# Reading a nanobody interface on ribosomal protein uS10

Let us begin with one methionine. It sat on a helix of our target, the archaeal small ribosomal subunit protein uS10, where side chains from two loops of a nanobody met it. Nearby, the nanobody's CDR2 and the framework after it paired with a target strand, backbone to backbone. Every structure and outcome here came from a structure prediction model, and none was tested by experiment.

Here is the target: MGKAVIKLFSVDIAKLESVCDEIKAIAKKASIDMRGPIPLPTKRLRVPVRKSPCGSGRESYETWEMRVHKRLIDLQVNERALRYIMRIPIPKDVNIEMEILE

And here is the starting nanobody: QVQLVETGGGLVQPGGSLRLSCTASGYIDDDLIANWVRQAPGKGLEWLSGINEKGNMKFYVDSVKGRFTISRDNAKNTLYLQMNSLQPDDTAVYFCARGRILVLSRDDAEYWGQGTQVTVSS

In silico complex, binder last:
């Protein structure tokens, strides 16, 4: 029986939460101890973006903000639970990194 | 018949870096996980890392987390392992393997490469 630390991150909070819910469901079905999902600080990226010229001929800027939402899950796992987690259909814009403690 | 070929091994000084590559010749089921596994002299297999077919789910054993980075390029059918901060106890033959996660024996993967030697020595 091992332990896994799972980091999930995405710009799309709805897809991120959906994947967290699927992991929770697997843990419940397998009677595996789980902590989280713990929200981690959201990474904010602010980039000034030059707008197209307006009628006055002066340039203007707007600020784009990209938010990377993060969750942390601690899970007591066996090999079979990990295989089920790995087969979850993960949306392309959700990223998962796991650390497996033996 | 599928063939996996590892490249990029060699001799490196402690603290150095290497990038291993594993190129597949042929079709491999999307359900299989791409893994890196090593075997030090006189020791058993040690699973290091795995990555899913899409490349958006990555797995590491805790001993290499932060030093090794797995990635893949599906257009080239190639799996990579970037190894940083190498130490003498990283000396081993490194294999790529396609199968289940946590490859601990030859039976845990359907396809294996021949291995590439990595030696970390002054």
């Amino acid at each position: 029986m091992g332990k896994a630390v799972i980091k999930l991150f995405s710009v799309d909070i709805a897809k991120l939460e959906s994947v967290c819910d699927e992991i929770k469901a697997i843990a419940k079905k397998a009677s595996i101890d789980m902590r989280g999902p713990i929200p981690l600080p959201t990474k904010r990226l602010r980039v000034p973006v030059r707008k197209s010229p307006c009628g006055s001929g002066r340039e203007s800027y707007e600020t784009w903000e990209m938010r990377v939402h993060k969750r942390l899950i601690d899970l007591q796992v066996n090999e079979r639970a990990l295989r089920y987690i790995m087969r979850i259909p993960i949306p392309k814009d959700v990223n998962i990194e796991m650390e497996i403690l033996e | 018949q599928v063939q996996l070929v590892e490249t990029g091994g060699g001799l490196v000084q402690p603290g150095g870096s290497l990038r291993l590559s594993c190129t597949a010749s042929g079709y491999i089921d999307d359900d299989l996980i791409a893994n890196w596994v090593r075997q030090a002299p006189g020791k058993g297999l040690e699973w290091l890392s795995g990555i899913n077919e899409k490349g958006n789910m990555k797995f590491y054993v805790d001993s290499v987390k932060g030093r090794f980075t797995i990635s893949r390029d599906n257009a080239k059918n190639t799996l990579y392992l970037q190894m940083n901060s190498l130490q003498p106890d990283d000396t081993a033959v490194y294999f790529c393997a396609r199968g289940r996660i946590l490859v601990l024996s030859r039976d845990d993967a359907e396809y294996w490469g021949q291995g590439t030697q990595v030696t970390v020595s002054s």

Numbering runs sequentially along each chain, without an antibody scheme. Each mutant of the binder was made from the best design so far and compared with it.

## N to V at position 56

Binding after N to V at position 56, in CDR2, was predicted to be far weaker. The asparagine had rested against target I90, paired its backbone with I96, and hydrogen bonded to the backbone of P91 and V94. With valine, the model could not place the binder reliably. A valine side chain makes no hydrogen bonds, so losing the amide was a likely cause.

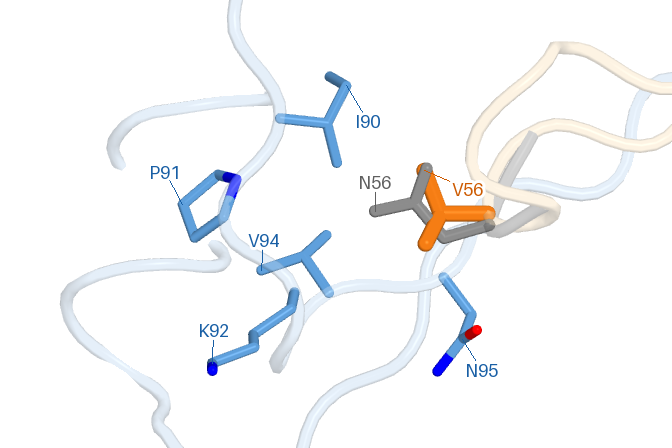
N to V at position 56, with the old side chain gray, the new one orange, and target I90, P91, K92, V94 and N95 blue. Each close-up shows one of several predicted models, with close polar atoms joined by dashes; the text follows the consensus of the predictions, so the two can differ.

## M to I at position 57

With M to I at position 57, one step along CDR2, the modelled interaction suffered badly. Both side chains lay against target I90 and I96. Binder K65 even gained a salt bridge to target E99 and lost its close approach to the like charge of K7, so the contacts did not explain the result. Perhaps isoleucine's branch next to the backbone fitted poorly.

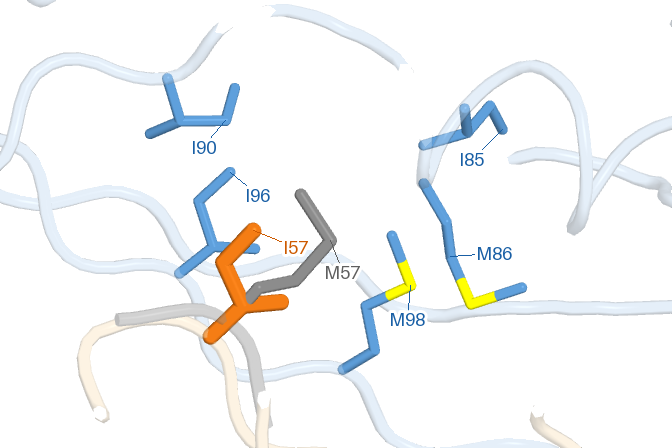
M to I at position 57, among target I85, M86, I90, I96 and M98.

## R to D at position 100

In this binder, R to D at position 100, in CDR3, did not appreciably alter predicted binding. The arginine had made no lasting contact, whereas aspartate lay against target R83 and formed salt bridges with R83 and R87. Exposed charge pairs often gain little over their interactions with water, which may have been the case here. The starting design stayed in place.

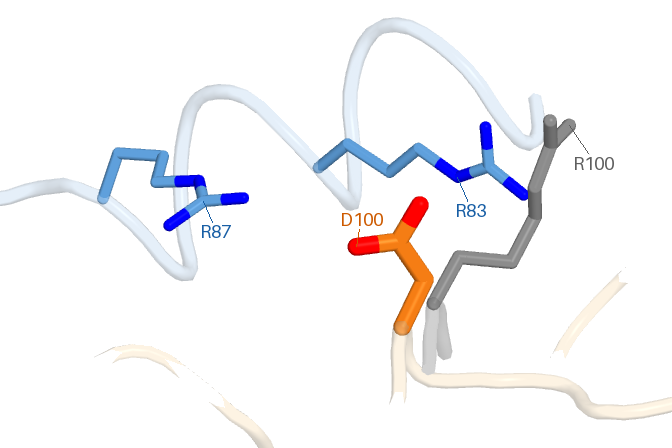
R to D at position 100, with target R83 and R87.

## I to M at position 101 and L to P at position 104

The predicted affinity of the mutant with I to M at position 101 and L to P at position 104 came out far behind the best design so far. Of these CDR3 residues, I101 had touched target M86, while L104 had no regular partner. The mutant gave no trustworthy complex. Proline may have restricted the loop, but the two effects could not be separated.

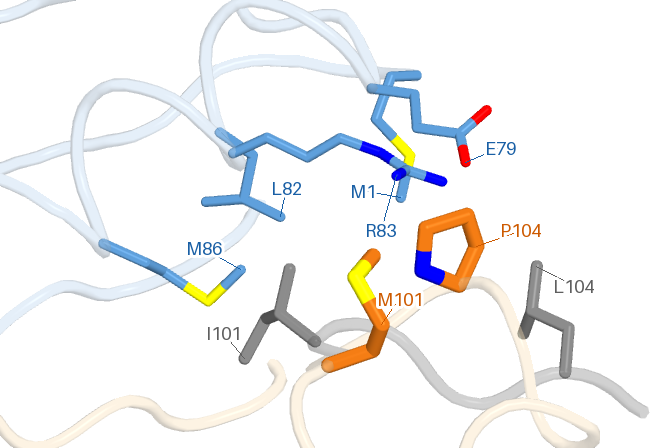
I to M at position 101 and L to P at position 104, with target E79, L82, R83 and M86.

## R to T at position 100

Computed binding after R to T at position 100 was about the same. Where arginine had found no steady partner, threonine only grazed target E79, R83 and M86, and binder I101 picked up a contact with target L82. Three quite different side chains had now fared alike, suggesting that this position contributed little. Arginine was retained.

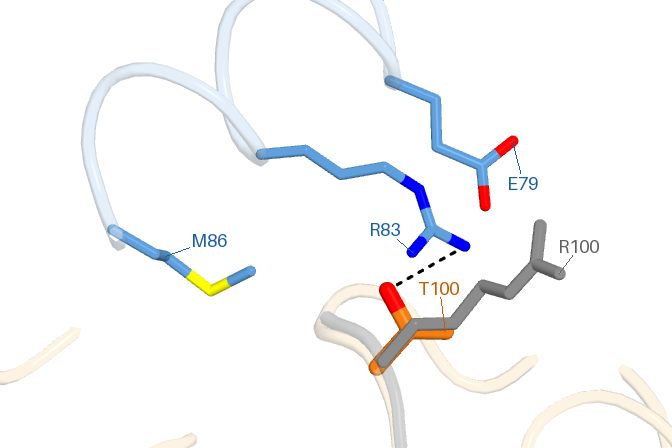
R to T at position 100, with target E79, R83 and M86.

## L to R at position 104

The predicted interaction benefited from L to R at position 104. Leucine had made no consistent contact from this part of CDR3, but arginine formed a salt bridge with E102, the last residue of the target chain. Its long, positively charged side chain probably suited that acidic spot. This mutant became the best design so far.

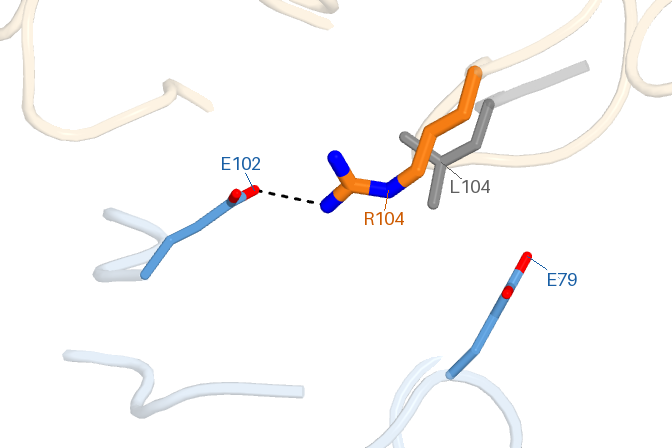
L to R at position 104, with target E79 and E102.

## N to D at position 56 and L to H at position 102

Together, N to D at position 56 and L to H at position 102 sharply reduced predicted binding. Binder N56 had hydrogen bonded to the backbone of target P91 and V94, and L102 in CDR3 had leaned on target M1 and L82. No dependable arrangement emerged afterward. Aspartate lacks asparagine's hydrogen bond donor, and histidine is more polar than leucine, so either substitution could have been responsible.

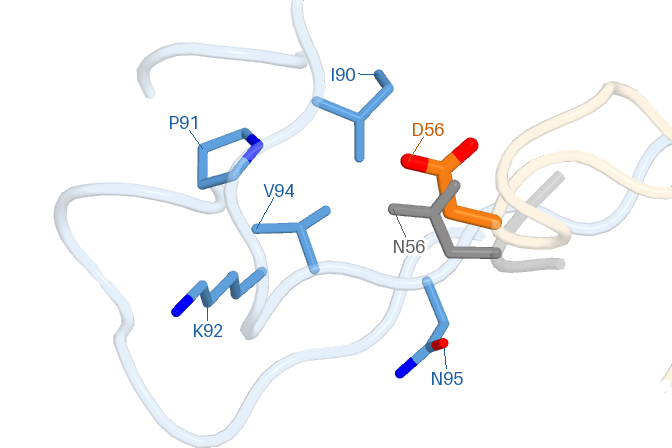
N to D at position 56, beside target I90, P91, K92, V94 and N95.

## M to L at position 57 and K to Y at position 58

With M to L at position 57 and K to Y at position 58, modelled affinity came out ahead. Leucine kept methionine's contacts with target M86, I90 and I96. Tyrosine preserved the backbone hydrogen bonds to target I96 and M98 and added packing against E97, which binder K65 now touched too.

A less flexible hydrophobic side chain and a broad ring over the strand could both have helped, though neither was tested alone. Both were carried forward alongside R104.

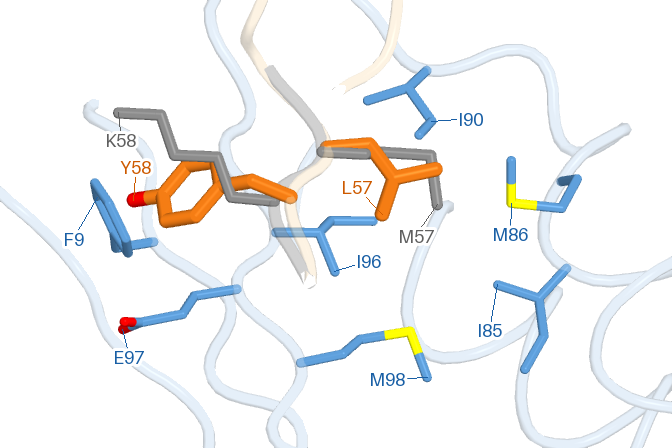
M to L at position 57 and K to Y at position 58, with target M86, I90, I96, E97 and M98.

## L to Y at position 57 and Y to K at position 58

Binding after L to Y at position 57 and Y to K at position 58 was predicted to be much weaker. Leucine had nestled among target M86, I90 and I96, and tyrosine had covered target E97; the mutant's placement was uncertain. Since earlier designs had accommodated lysine at 58, crowding by the ring at 57 was a plausible cause, although the pair left that unproven.

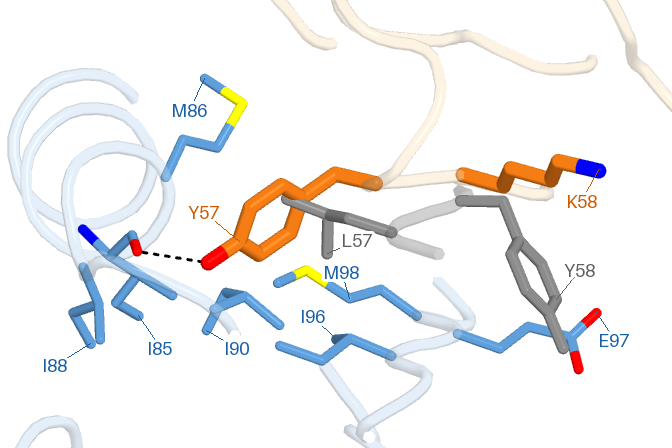
L to Y at position 57 and Y to K at position 58, with target M86, I90, I96, E97 and M98.

## F to P at position 59

The computed interaction suffered heavily with F to P at position 59, in CDR2. Phenylalanine had touched both M86 on the target's helix and M98 on its strand, and with proline the model found no convincing complex. Besides removing the ring, proline probably distorted the backbone between binder residues 58 and 60, both of which had hydrogen bonded to the target strand.

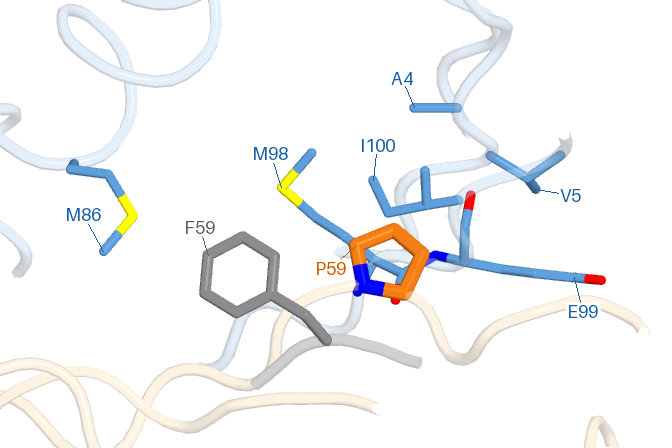
F to P at position 59, with the mutant laid onto the earlier design's pose near target M86, M98, E99 and I100.

## I to L at position 33

In this binder, I to L at position 33 left predicted binding essentially unaltered. This CDR1 residue touched target M86 before and after. The two side chains share their size and hydrophobic character, and the contact apparently tolerated either shape. The best design so far kept its isoleucine.

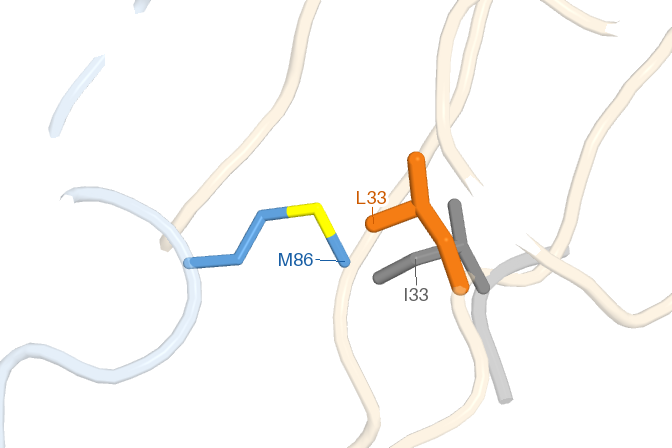
I to L at position 33, beside target M86.

## K to L at position 54 and N to H at position 56

The expected affinity of the mutant with K to L at position 54 and N to H at position 56 fell far behind. In CDR2, lysine had only brushed target I90, and leucine made no lasting contact. Histidine lay against target I90 and K92 and kept the hydrogen bonds to P91 and I96, but lost the bond to V94 and the contact with N95. That poorer match to the target loop may have mattered, though position 54 could have contributed.

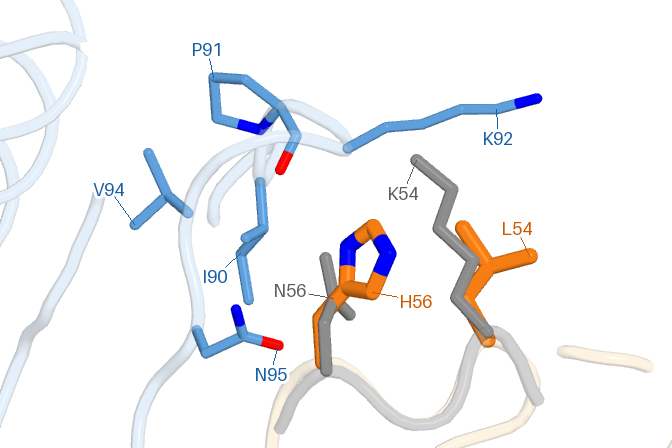
K to L at position 54 and N to H at position 56, with target I90, P91, K92, V94 and N95.

## Y to L at position 58 and F to Y at position 59

Modelled binding after Y to L at position 58 and F to Y at position 59 was far weaker. Leucine maintained the backbone pairing but gave up target E97. The new tyrosine still touched target M98, yet both it and binder L57 lost target M86, and binder D62 came near the like charge of target E99. Thinner packing across helix and strand was a likely explanation, with neither substitution singled out.

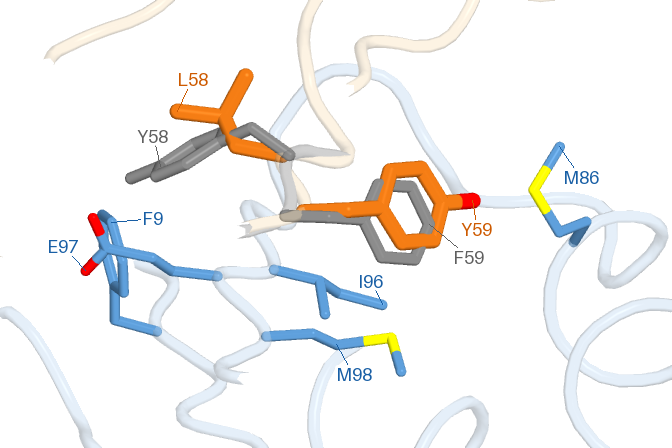
Y to L at position 58 and F to Y at position 59, with target F9, M86, I96, E97 and M98.

## I to G at position 101

The interaction with the target was predicted to benefit from I to G at position 101. Isoleucine had pressed against target L82 and M86. Glycine scarcely reached M86, but the binder's neighbouring L102 now packed against that methionine. Removing a branched side chain may have let CDR3 settle more comfortably, with its leucine taking over the contact. This mutant became the best design so far.

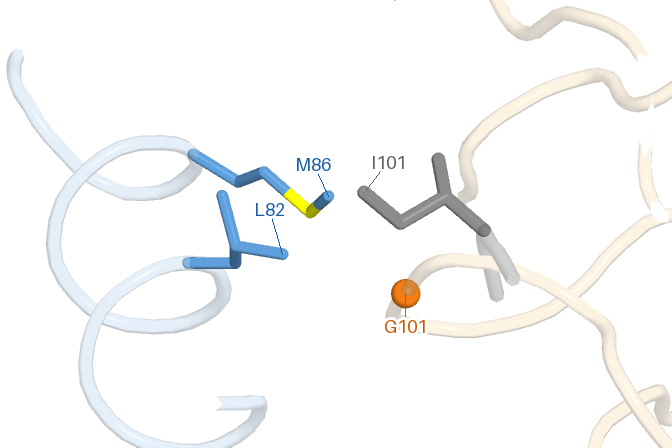
I to G at position 101, with target L82 and M86.

## R to N at position 104

In this binder, R to N at position 104 reduced predicted binding. By this stage the arginine formed salt bridges with both E79 and E102 of the target, whereas the shorter, neutral asparagine held no steady contact. Like the earlier comparison with leucine, this pointed to the value of reach and positive charge, and arginine stayed.

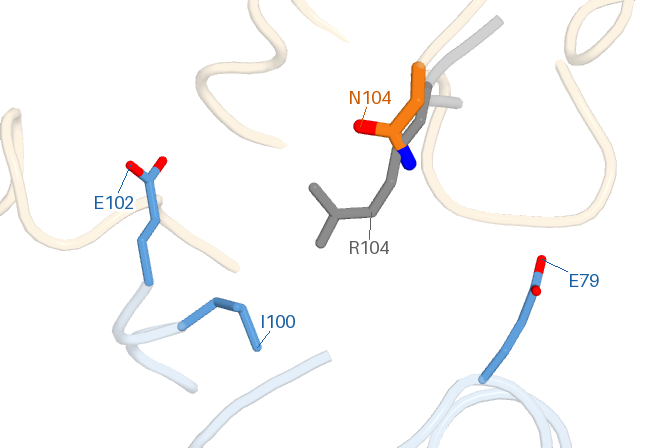
R to N at position 104, with target E79, I100 and E102.

## G to H at position 101

With G to H at position 101, computed affinity came out roughly even with the best design so far. Glycine had just skimmed target M86, while histidine rested on target R83. A large side chain was therefore acceptable, hinting that isoleucine's drawback had been its shape or placement more than its size. Glycine was kept.

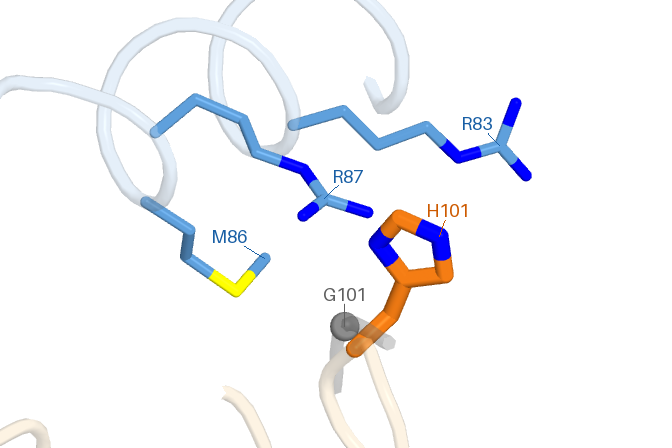
G to H at position 101, with target R83, M86 and R87.

## N to G at position 56

Binding after N to G at position 56 was predicted to be far weaker. Glycine preserved the backbone pairing with target I96 but lost the hydrogen bonds to P91 and V94 and the packing against I90 and N95. Backbone pairing alone seemed insufficient, consistent with a need for the asparagine's amide.

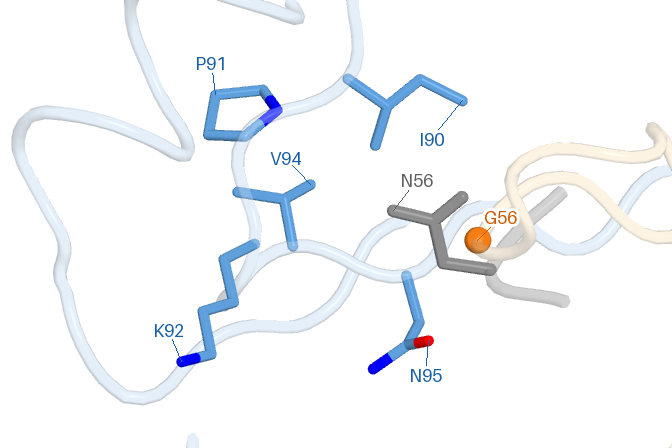
N to G at position 56, beside target I90, P91, K92, V94 and N95.

## What this target asked of a binder

The best design overall carried M to L at position 57, K to Y at position 58, I to G at position 101 and L to R at position 104. It was predicted to bind far better than the start, and its interface was modelled with confidence.

Here is its sequence: QVQLVETGGGLVQPGGSLRLSCTASGYIDDDLIANWVRQAPGKGLEWLSGINEKGNLYFYVDSVKGRFTISRDNAKNTLYLQMNSLQPDDTAVYFCARGRGLVRSRDDAEYWGQGTQVTVSS

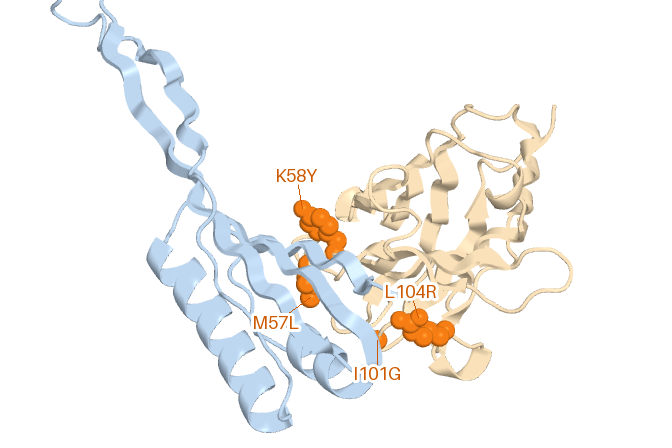
The whole final complex, with the target pale blue, the binder pale orange, and side chains that differ from the start as orange spheres.

So what should we take away? The predictions favored a binder that paired with the target strand, using the backbones of positions 56, 58, 60 and 62 against target I96, M98 and I100. At 56 they favored asparagine, which also bonded to the backbone of target P91 and V94. The preferred run after it was leucine at 57 among target M86, I90, I96 and M98, tyrosine at 58 over target E97, and phenylalanine at 59 across target M86 and M98.

Our opening methionine, target M86, ended up surrounded by hydrophobic side chains from binder positions 33, 57, 59 and 102. Beyond that cluster, the predictions favored arginine at 104, within reach of target E79 and E102. They left some freedom at binder positions 33 and 100, and at 101 they preferred glycine to isoleucine, with histidine about as good as glycine.

They argued against replacing the binder's N56, placing isoleucine at 57 or proline at 59, and removing the charge at 104. Tyrosine at 57 or 59, leucine at 58, histidine at 102 and proline at 104 also deserved caution, although each was seen only alongside a second substitution.